# Fitting an antibody Fv to a tail terminator

An arginine stood out in one loop of the tail terminator from Methylobacteriaceae, a positive charge in a site rich in acidic residues. Nearby, strands offered a nonpolar patch of proline, valine and leucine. An antibody Fv directed at this site was altered in successive trials, each compared with the baseline, the best design up to that point. All structures, and all verdicts on whether binding rose, fell or held steady, came from computation rather than measurement.

Target sequence: MPSKREQVIEAVAALVKAALPKAAHYRNEVKQRTIPTNGYVNVDDGDPGDPEVTLNPTTWIYEHELPVEVAANAYGTKTAEQRLDAMLQAIGGAVAADRTLGGLCDYLQVSAAATEPLTAEGAKVSRLAVVGITAVYGTTDPLN

Starting Fv: VH: QITLKESGPTLVKPTQTLTLTCTVSGFSLRLFGIHWIRQPPGKALEWLGVIYTNRSTDYNAAFMSRLTITKDNSKNQVVLTMNNMDPVDTATYYCARFNRYMQAALYWGQGTLVTVSS VL: DIQMTQSPSSLSASVGDRVTITCKASQDIKDDLAWYQQKPGKAPKLLIYDASNRHTGVPDRFSGSGYGTDFTFTISSLQPEDIATYFCQQSKSSERTFGQGTKLEIK

Structure prediction before any mutation:
Amino acid sequence: MPSKREQVIEAVAALVKAALPKAAHYRNEVKQRTIPTNGYVNVDDGDPGDPEVTLNPTTWIYEHELPVEVAANAYGTKTAEQRLDAMLQAIGGAVAADRTLGGLCDYLQVSAAATEPLTAEGAKVSRLAVVGITAVYGTTDPLN
Amino acid sequence: QITLKESGPTLVKPTQTLTLTCTVSGFSLRLFGIHWIRQPPGKALEWLGVIYTNRSTDYNAAFMSRLTITKDNSKNQVVLTMNNMDPVDTATYYCARFNRYMQAALYWGQGTLVTVSS
Amino acid sequence: DIQMTQSPSSLSASVGDRVTITCKASQDIKDDLAWYQQKPGKAPKLLIYDASNRHTGVPDRFSGSGYGTDFTFTISSLQPEDIATYFCQQSKSSERTFGQGTKLEIK
């Protein structure tokens, strides 16, 4: 059985994949060279940070922010900006619809997106953003 | 607006330890890693290392025995520590944020010149 | 590590000239190569990524090509504002390495 930390990361990745089923999905991808027609999402494990420790029973509470990279390209009549915005809205909606990851965490929230400059590969225009998804969860052991 | 700014001493004596701070604004260190790169006067850029969002690091093999990169996410600061400085370490030191898709540095600090001399 | 050998080390050309700079990698880096422009006293500015893709806002006169070990950077018609030093950078490995640079001057 995976650690609580691993279960939370996998559940966040699954939630995002369900929100954007046509996009390509990666975890901890170092480099993505091609943006598929329906875009991609990369979920980074992030840093659980320093826990808050509560009194008996001892519980380690993490505010664990996962970087989520989202990329879109222009297609048809839609710009890269418009398609990226739609992907970000889908992620935000998915988080709003399941703020506990089915009970794995106490609370799930999203940050504002940090957008990158437009990129072009020939005539193909694309855009990237990074958003933080924060899961607040407790464990009985920092390694569990 | 994304900014990075290096600060620290401009003069260091041989054998001393250099500590430089990169202060960032306009983005979160929880979401982006930070690289350190230096340039000796009139010479090529030298990549020193990176600290990732999860605090793991990669270092240039030539410097890894004396180089440490740390960060404080709440203070928006990344710290470079380099031990046992030598006159050949005289350089302009930059911090930079890379774009993961391009694998290239889009945002650079203005740089700080560190001179190592007696 | 992956060594990048850049040539020439310096170059003088006239406004309007076609300028070519090359980088050679010590091993196959596919198209994981960037080109930067650096003016005196300034941080480098990204021009080209993935060997041939212009970064947003970079004028059309700048171009790059190559794959594997041999890469070429071209300015099709040199302008006065192009006086700078130009560097290649490989990103095949996490340990980035840069070319020695080409100092470009106008005659």

Binder residues are marked HC (heavy chain) or LC (light chain), and unmarked residues belong to the target. Numbering is sequential along each chain and follows no antibody scheme.

## Trial 1: HC F32->Y / LC D32->Y

HC F32 in CDR-H1 lay against A114 and V130, while LC D32 in CDR-L1 formed salt bridges with K31 and R33. With tyrosine at both positions, predicted binding was weaker. The complex could not be modelled reliably, leaving the cause open, although a hydroxyl may have been unwelcome on the nonpolar patch.

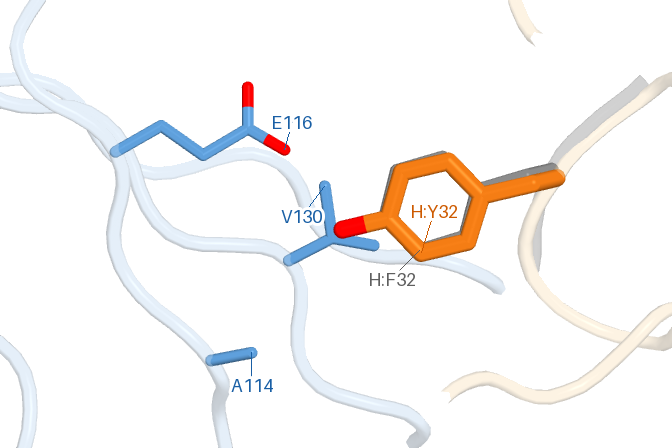
HC F32->Y near A114, E116 and V130, with the old side chain gray, the new one orange and target residues blue. In every panel, a dashed line is a polar contact in that particular model; a bond that most other predictions lack is treated as absent in the text.

## Trial 2: LC D32->W / LC S93->P

Tryptophan replaced LC D32, the partner of K31 and R33, and proline replaced LC S93, a CDR-L3 residue without a lasting target contact. Computed binding went up, and the pair entered the baseline.

LC W32 rested on K31 and LC P93 on V30, while HC Y101 lost its packing against R33. Covering valine and the hydrocarbon stem of lysine probably repaid the lost salt bridges, but neither replacement could be credited alone.

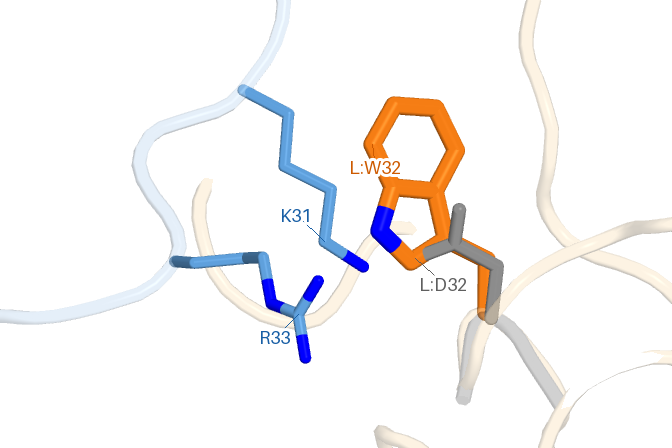
LC D32->W beside K31 and R33.

## Trial 3: LC N53->Y

LC N53 in CDR-L2 sat against E121. Its replacement by tyrosine was predicted to be neutral and was not kept. The ring met the same glutamate, so the added bulk apparently found little more to do in this setting.

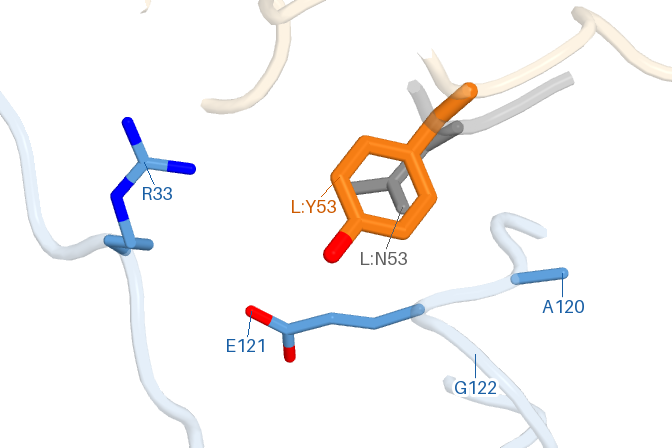
LC N53->Y with R33, A120, E121 and G122.

## Trial 4: HC R30->K / HC N99->R

HC R30 in CDR-H1 leaned on E65, and HC N99 in CDR-H3 hydrogen-bonded to E116. With lysine and arginine in their respective places, predicted binding was much weaker.

No dependable binding geometry emerged. Arginine might have seemed a natural partner for E116, but HC R97 already paired with that glutamate, and another long cation may have crowded it. The lysine could also have contributed.

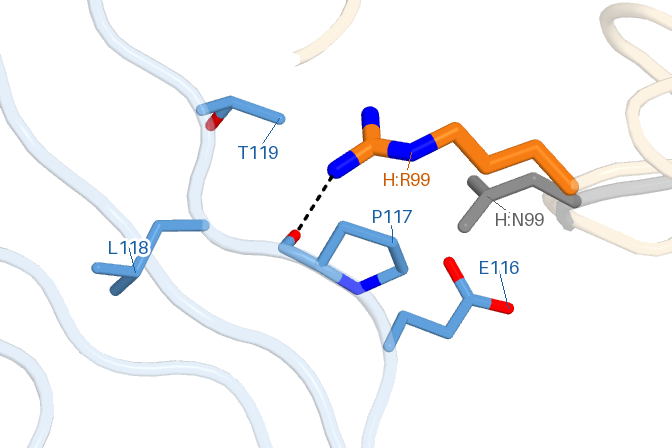
HC N99->R beside E116, P117, L118 and T119.

## Trial 5: HC T53->K

HC T53 in CDR-H2, which touched the strand residue P67, became lysine. Computed binding went down sharply, and the Fv's placement became uncertain. Although D44 and E69 offered negative charge nearby, the likely problem was that a long, charged chain did not fit where compact threonine had.

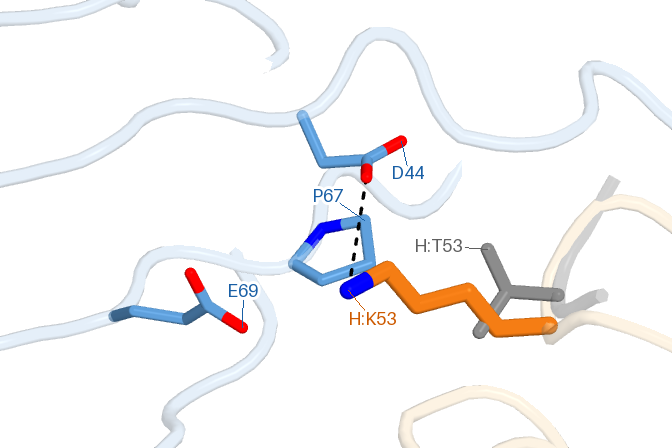
HC T53->K among D44, P67 and E69.

## Trial 6: HC Y107->I

HC Y107, at the end of CDR-H3, only grazed E116 and P117. Isoleucine left predicted binding essentially unchanged, and the baseline kept tyrosine. The new residue made no persistent target contact, suggesting that this peripheral position contributed little.

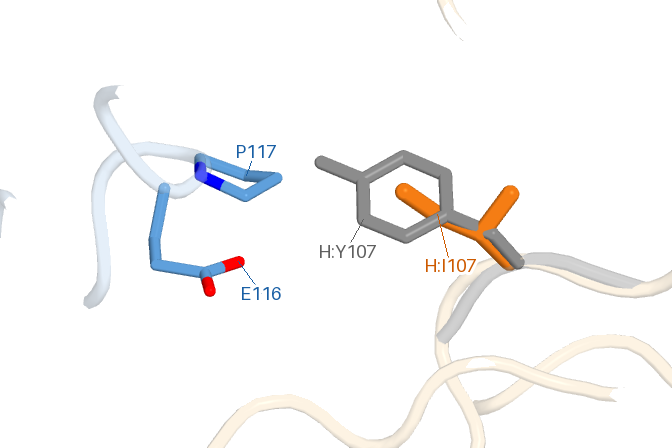
HC Y107->I near E116 and P117.

## Trial 7: HC Y101->L

HC Y101 in CDR-H3 lay against I35 and L128 and hydrogen-bonded to E121. Leucine was predicted to be beneficial and was carried forward.

HC L101 retained I35 and L128 and reached Y40. Elsewhere, HC R100 settled against E69, LC W32 met R33, and LC N53 hydrogen-bonded to the A120 backbone, while LC D50 lost a salt bridge to K31. The smaller aliphatic side chain probably suited the hydrophobic cluster and let neighboring loops seat better.

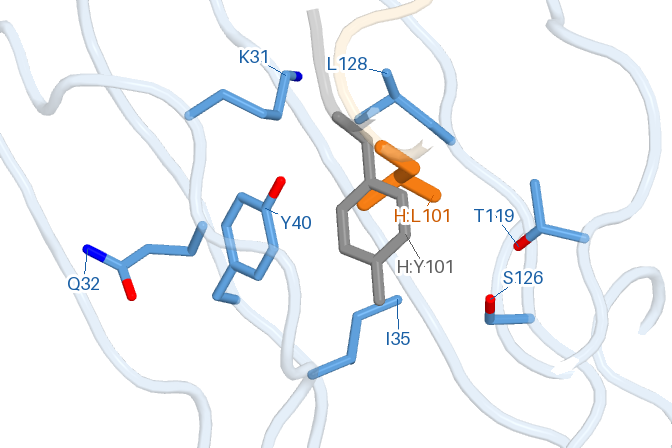
HC Y101->L with I35, Y40, T119 and L128.

## Trial 8: HC L31->V / HC L106->K

HC L31 in CDR-H1 spanned E65, P67, V130, V131 and G132, and HC L106 in CDR-H3 touched P117. Changing them to valine and lysine was predicted to be strongly deleterious.

HC V31 reached only V130, and HC K106 traded P117 for a salt bridge with E116. HC Y52 gained V30, but HC T53 and HC R55 lost their packing against P67 and D47, and LC Y49 lost its bond to the A120 backbone. The new ion pair apparently could not offset this loosening, for which either replacement could have been responsible.

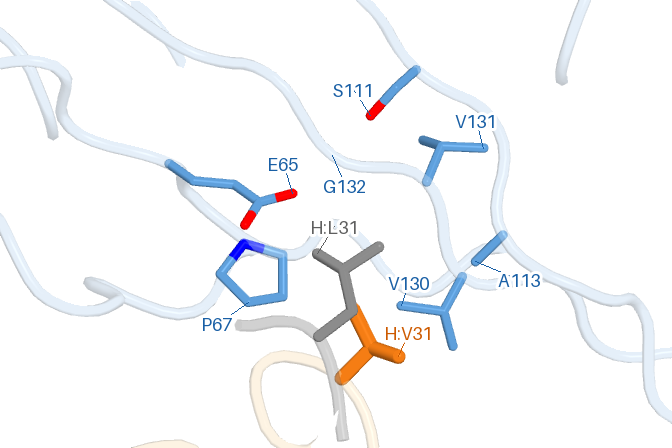
HC L31->V facing E65, P67, V130, V131 and G132.

## Trial 9: HC F32->W / HC R97->G / HC R100->L / HC Y107->F

In CDR-H3, HC R97 and HC R100 formed salt bridges with E116 and E69, respectively, and HC Y107 skimmed E116 and P117. HC F32 covered A114 and V130. When all four were replaced, computed binding went down steeply.

There was no trustworthy model of the new contacts. Removing the arginines from an acidic surface was a plausible cause, as was the bulk of tryptophan, but the effects could not be separated.

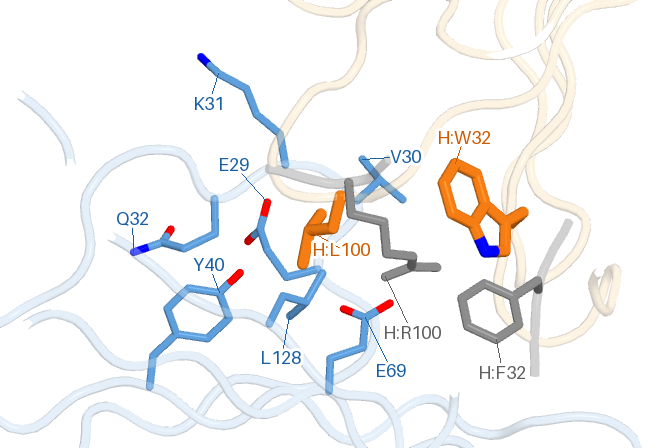
HC R100->L and HC F32->W, shown with E29, V30, Y40, E69 and L128.

## Trial 10: HC R100->Y

HC R100, which lay along E69 and paired with its charge, was changed to tyrosine. Predicted binding was far weaker.

The tyrosine touched V30, K31, E69 and L128 and hydrogen-bonded to the E29 backbone. HC Q103 also bonded to the V30 backbone, and LC D50 regained its bridge to K31. These gains did not rescue the design, which suggested that a positive charge beside E69 mattered more than broad contact.

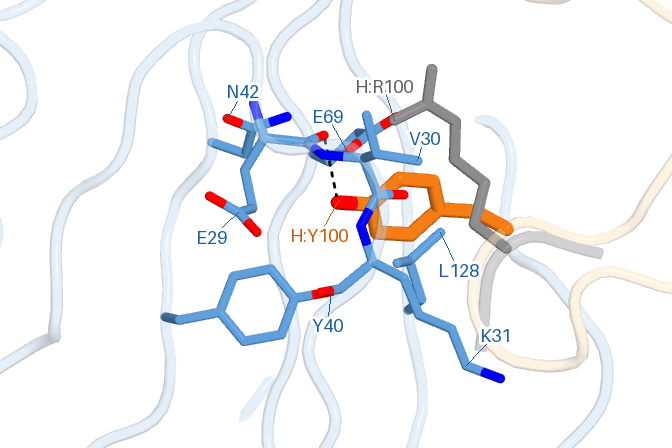
HC R100->Y among E29, V30, K31, E69 and L128.

## Trial 11: HC S28->T / HC L31->T / HC L101->G / LC D31->N

HC L31 covered the strands around P67 and V130, and HC L101 nestled among I35, Y40 and L128. HC S28 in CDR-H1 and LC D31 in CDR-L1 had no regular target partners. Together, the replacements were predicted to be highly deleterious.

The bound arrangement was unresolved. Exchanging the leucines for a polar threonine and a flexible glycine probably removed important hydrophobic surface, though no replacement was isolated.

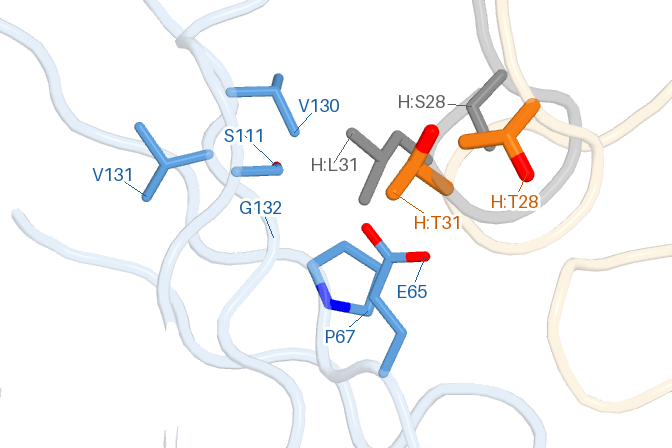
HC L31->T and HC S28->T with E65, P67, S111 and V130.

## Trial 12: HC L101->Y / LC N53->T

HC L101, in contact with I35, Y40 and L128, reverted to tyrosine. Threonine replaced LC N53, which touched A120 and bonded to its backbone. Computed binding went down, and the baseline stood.

HC Y101 now lay against Q32, and LC T53 merely brushed E121. The HC R100 bridge to E69 disappeared, as did the links from LC W32 to R33 and LC Y49 to A120, although HC Q103 and LC D50 gained polar contacts. The result agreed with the preference for leucine in trial 7, but threonine may have shared the blame.

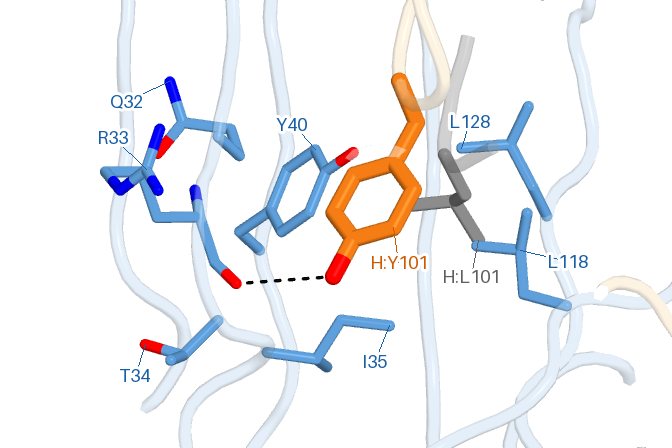
HC L101->Y with Q32, R33, I35, Y40 and L128.

## Trial 13: HC Q103->G / LC N53->Y / LC S94->N / LC R96->Y

HC Q103 in CDR-H3 rested on K31, and LC N53 held A120. LC S94 and LC R96 in CDR-L3 made no sustained contact with the target. With the four replacements, predicted binding was much stronger, and this design became the baseline.

LC Y53 lay against A120 and K124. HC G103 and LC N94 only skirted R33 and V30, respectively, and LC Y96 found no steady partner. Around them, HC Y52 gained V30, HC R100 hydrogen-bonded to Y40, and HC L101 exchanged Y40 for R33, while some packing against V131 and E69 was lost.

The direct contacts did not readily explain so large a gain, particularly as LC N53->Y alone had been neutral on an earlier baseline. Glycine, or the removal of the LC R96 charge, may have helped the loops close around R33.

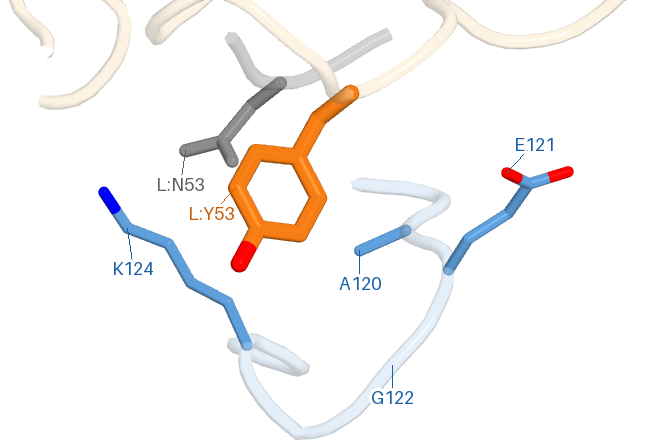
LC N53->Y beside A120, E121, G122 and K124.

## Trial 14: HC N54->T / HC N99->H / HC Y107->H / LC S91->E

HC N54 in CDR-H2 touched G46, HC N99 hydrogen-bonded to E116, and HC Y107 grazed that glutamate. LC S91 in CDR-L3 bonded to R33 through both backbone and side chain. This combination was predicted to be deleterious and was dropped.

HC T54 kept G46, and HC H107 stayed marginal. HC H99 lay against E116 and L118 without the hydrogen bond, and LC E91 formed a salt bridge with R33. HC R100 added contacts with E29 and E69, but HC Y52 lost V30 and HC L101 lost I35. The small hydrogen-bonding residues probably fitted better than their larger successors.

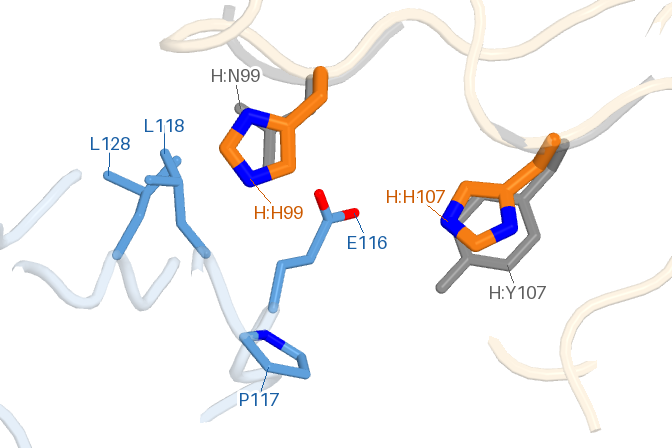
HC N99->H and HC Y107->H with E116, P117, L118 and L128.

## The resulting design

The design from trial 13 was the best overall, with much stronger predicted binding than the starting Fv. It carried HC Y101->L / HC Q103->G / LC D32->W / LC N53->Y / LC S93->P / LC S94->N / LC R96->Y.

Final Fv: VH: QITLKESGPTLVKPTQTLTLTCTVSGFSLRLFGIHWIRQPPGKALEWLGVIYTNRSTDYNAAFMSRLTITKDNSKNQVVLTMNNMDPVDTATYYCARFNRLMGAALYWGQGTLVTVSS VL: DIQMTQSPSSLSASVGDRVTITCKASQDIKDWLAWYQQKPGKAPKLLIYDASYRHTGVPDRFSGSGYGTDFTFTISSLQPEDIATYFCQQSKPNEYTFGQGTKLEIK

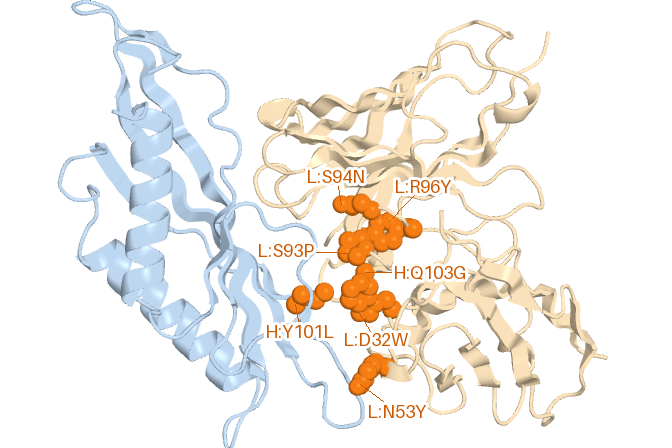
The final complex, with the target pale blue, the binder pale orange and side chains that differ from the start as orange spheres.

## What the target wanted

The predictions favored nonpolar side chains over the hydrophobic patches: HC L31 on P67 and V130, HC F32 on A114 and V130, and leucine in preference to tyrosine at HC 101, against I35 and L128. At the acidic residues they favored HC R100 beside E69 and compact HC T53 beside D44. Single replacements supported the choices at HC 53, 100 and 101. The best model also retained HC R55 at D47, and HC R97 and HC N99 at E116.

R33 was best accommodated by a mixture of packing from LC W32, LC P93 and HC L101, hydrogen bonds from LC S91 and the CDR-H3 backbone, and a salt bridge from LC D50. LC Y53 covered A120 and K124, though it and HC G103 were favored only as part of a group.

The predictions argued most clearly against lysine at HC 53 and tyrosine at HC 100. Grouped replacements also cautioned against shrinking HC L31 or HC L101 and against enlarging HC F32 or HC N99. A new salt bridge or a wider contact did not ensure stronger predicted binding when it came at the expense of established interactions.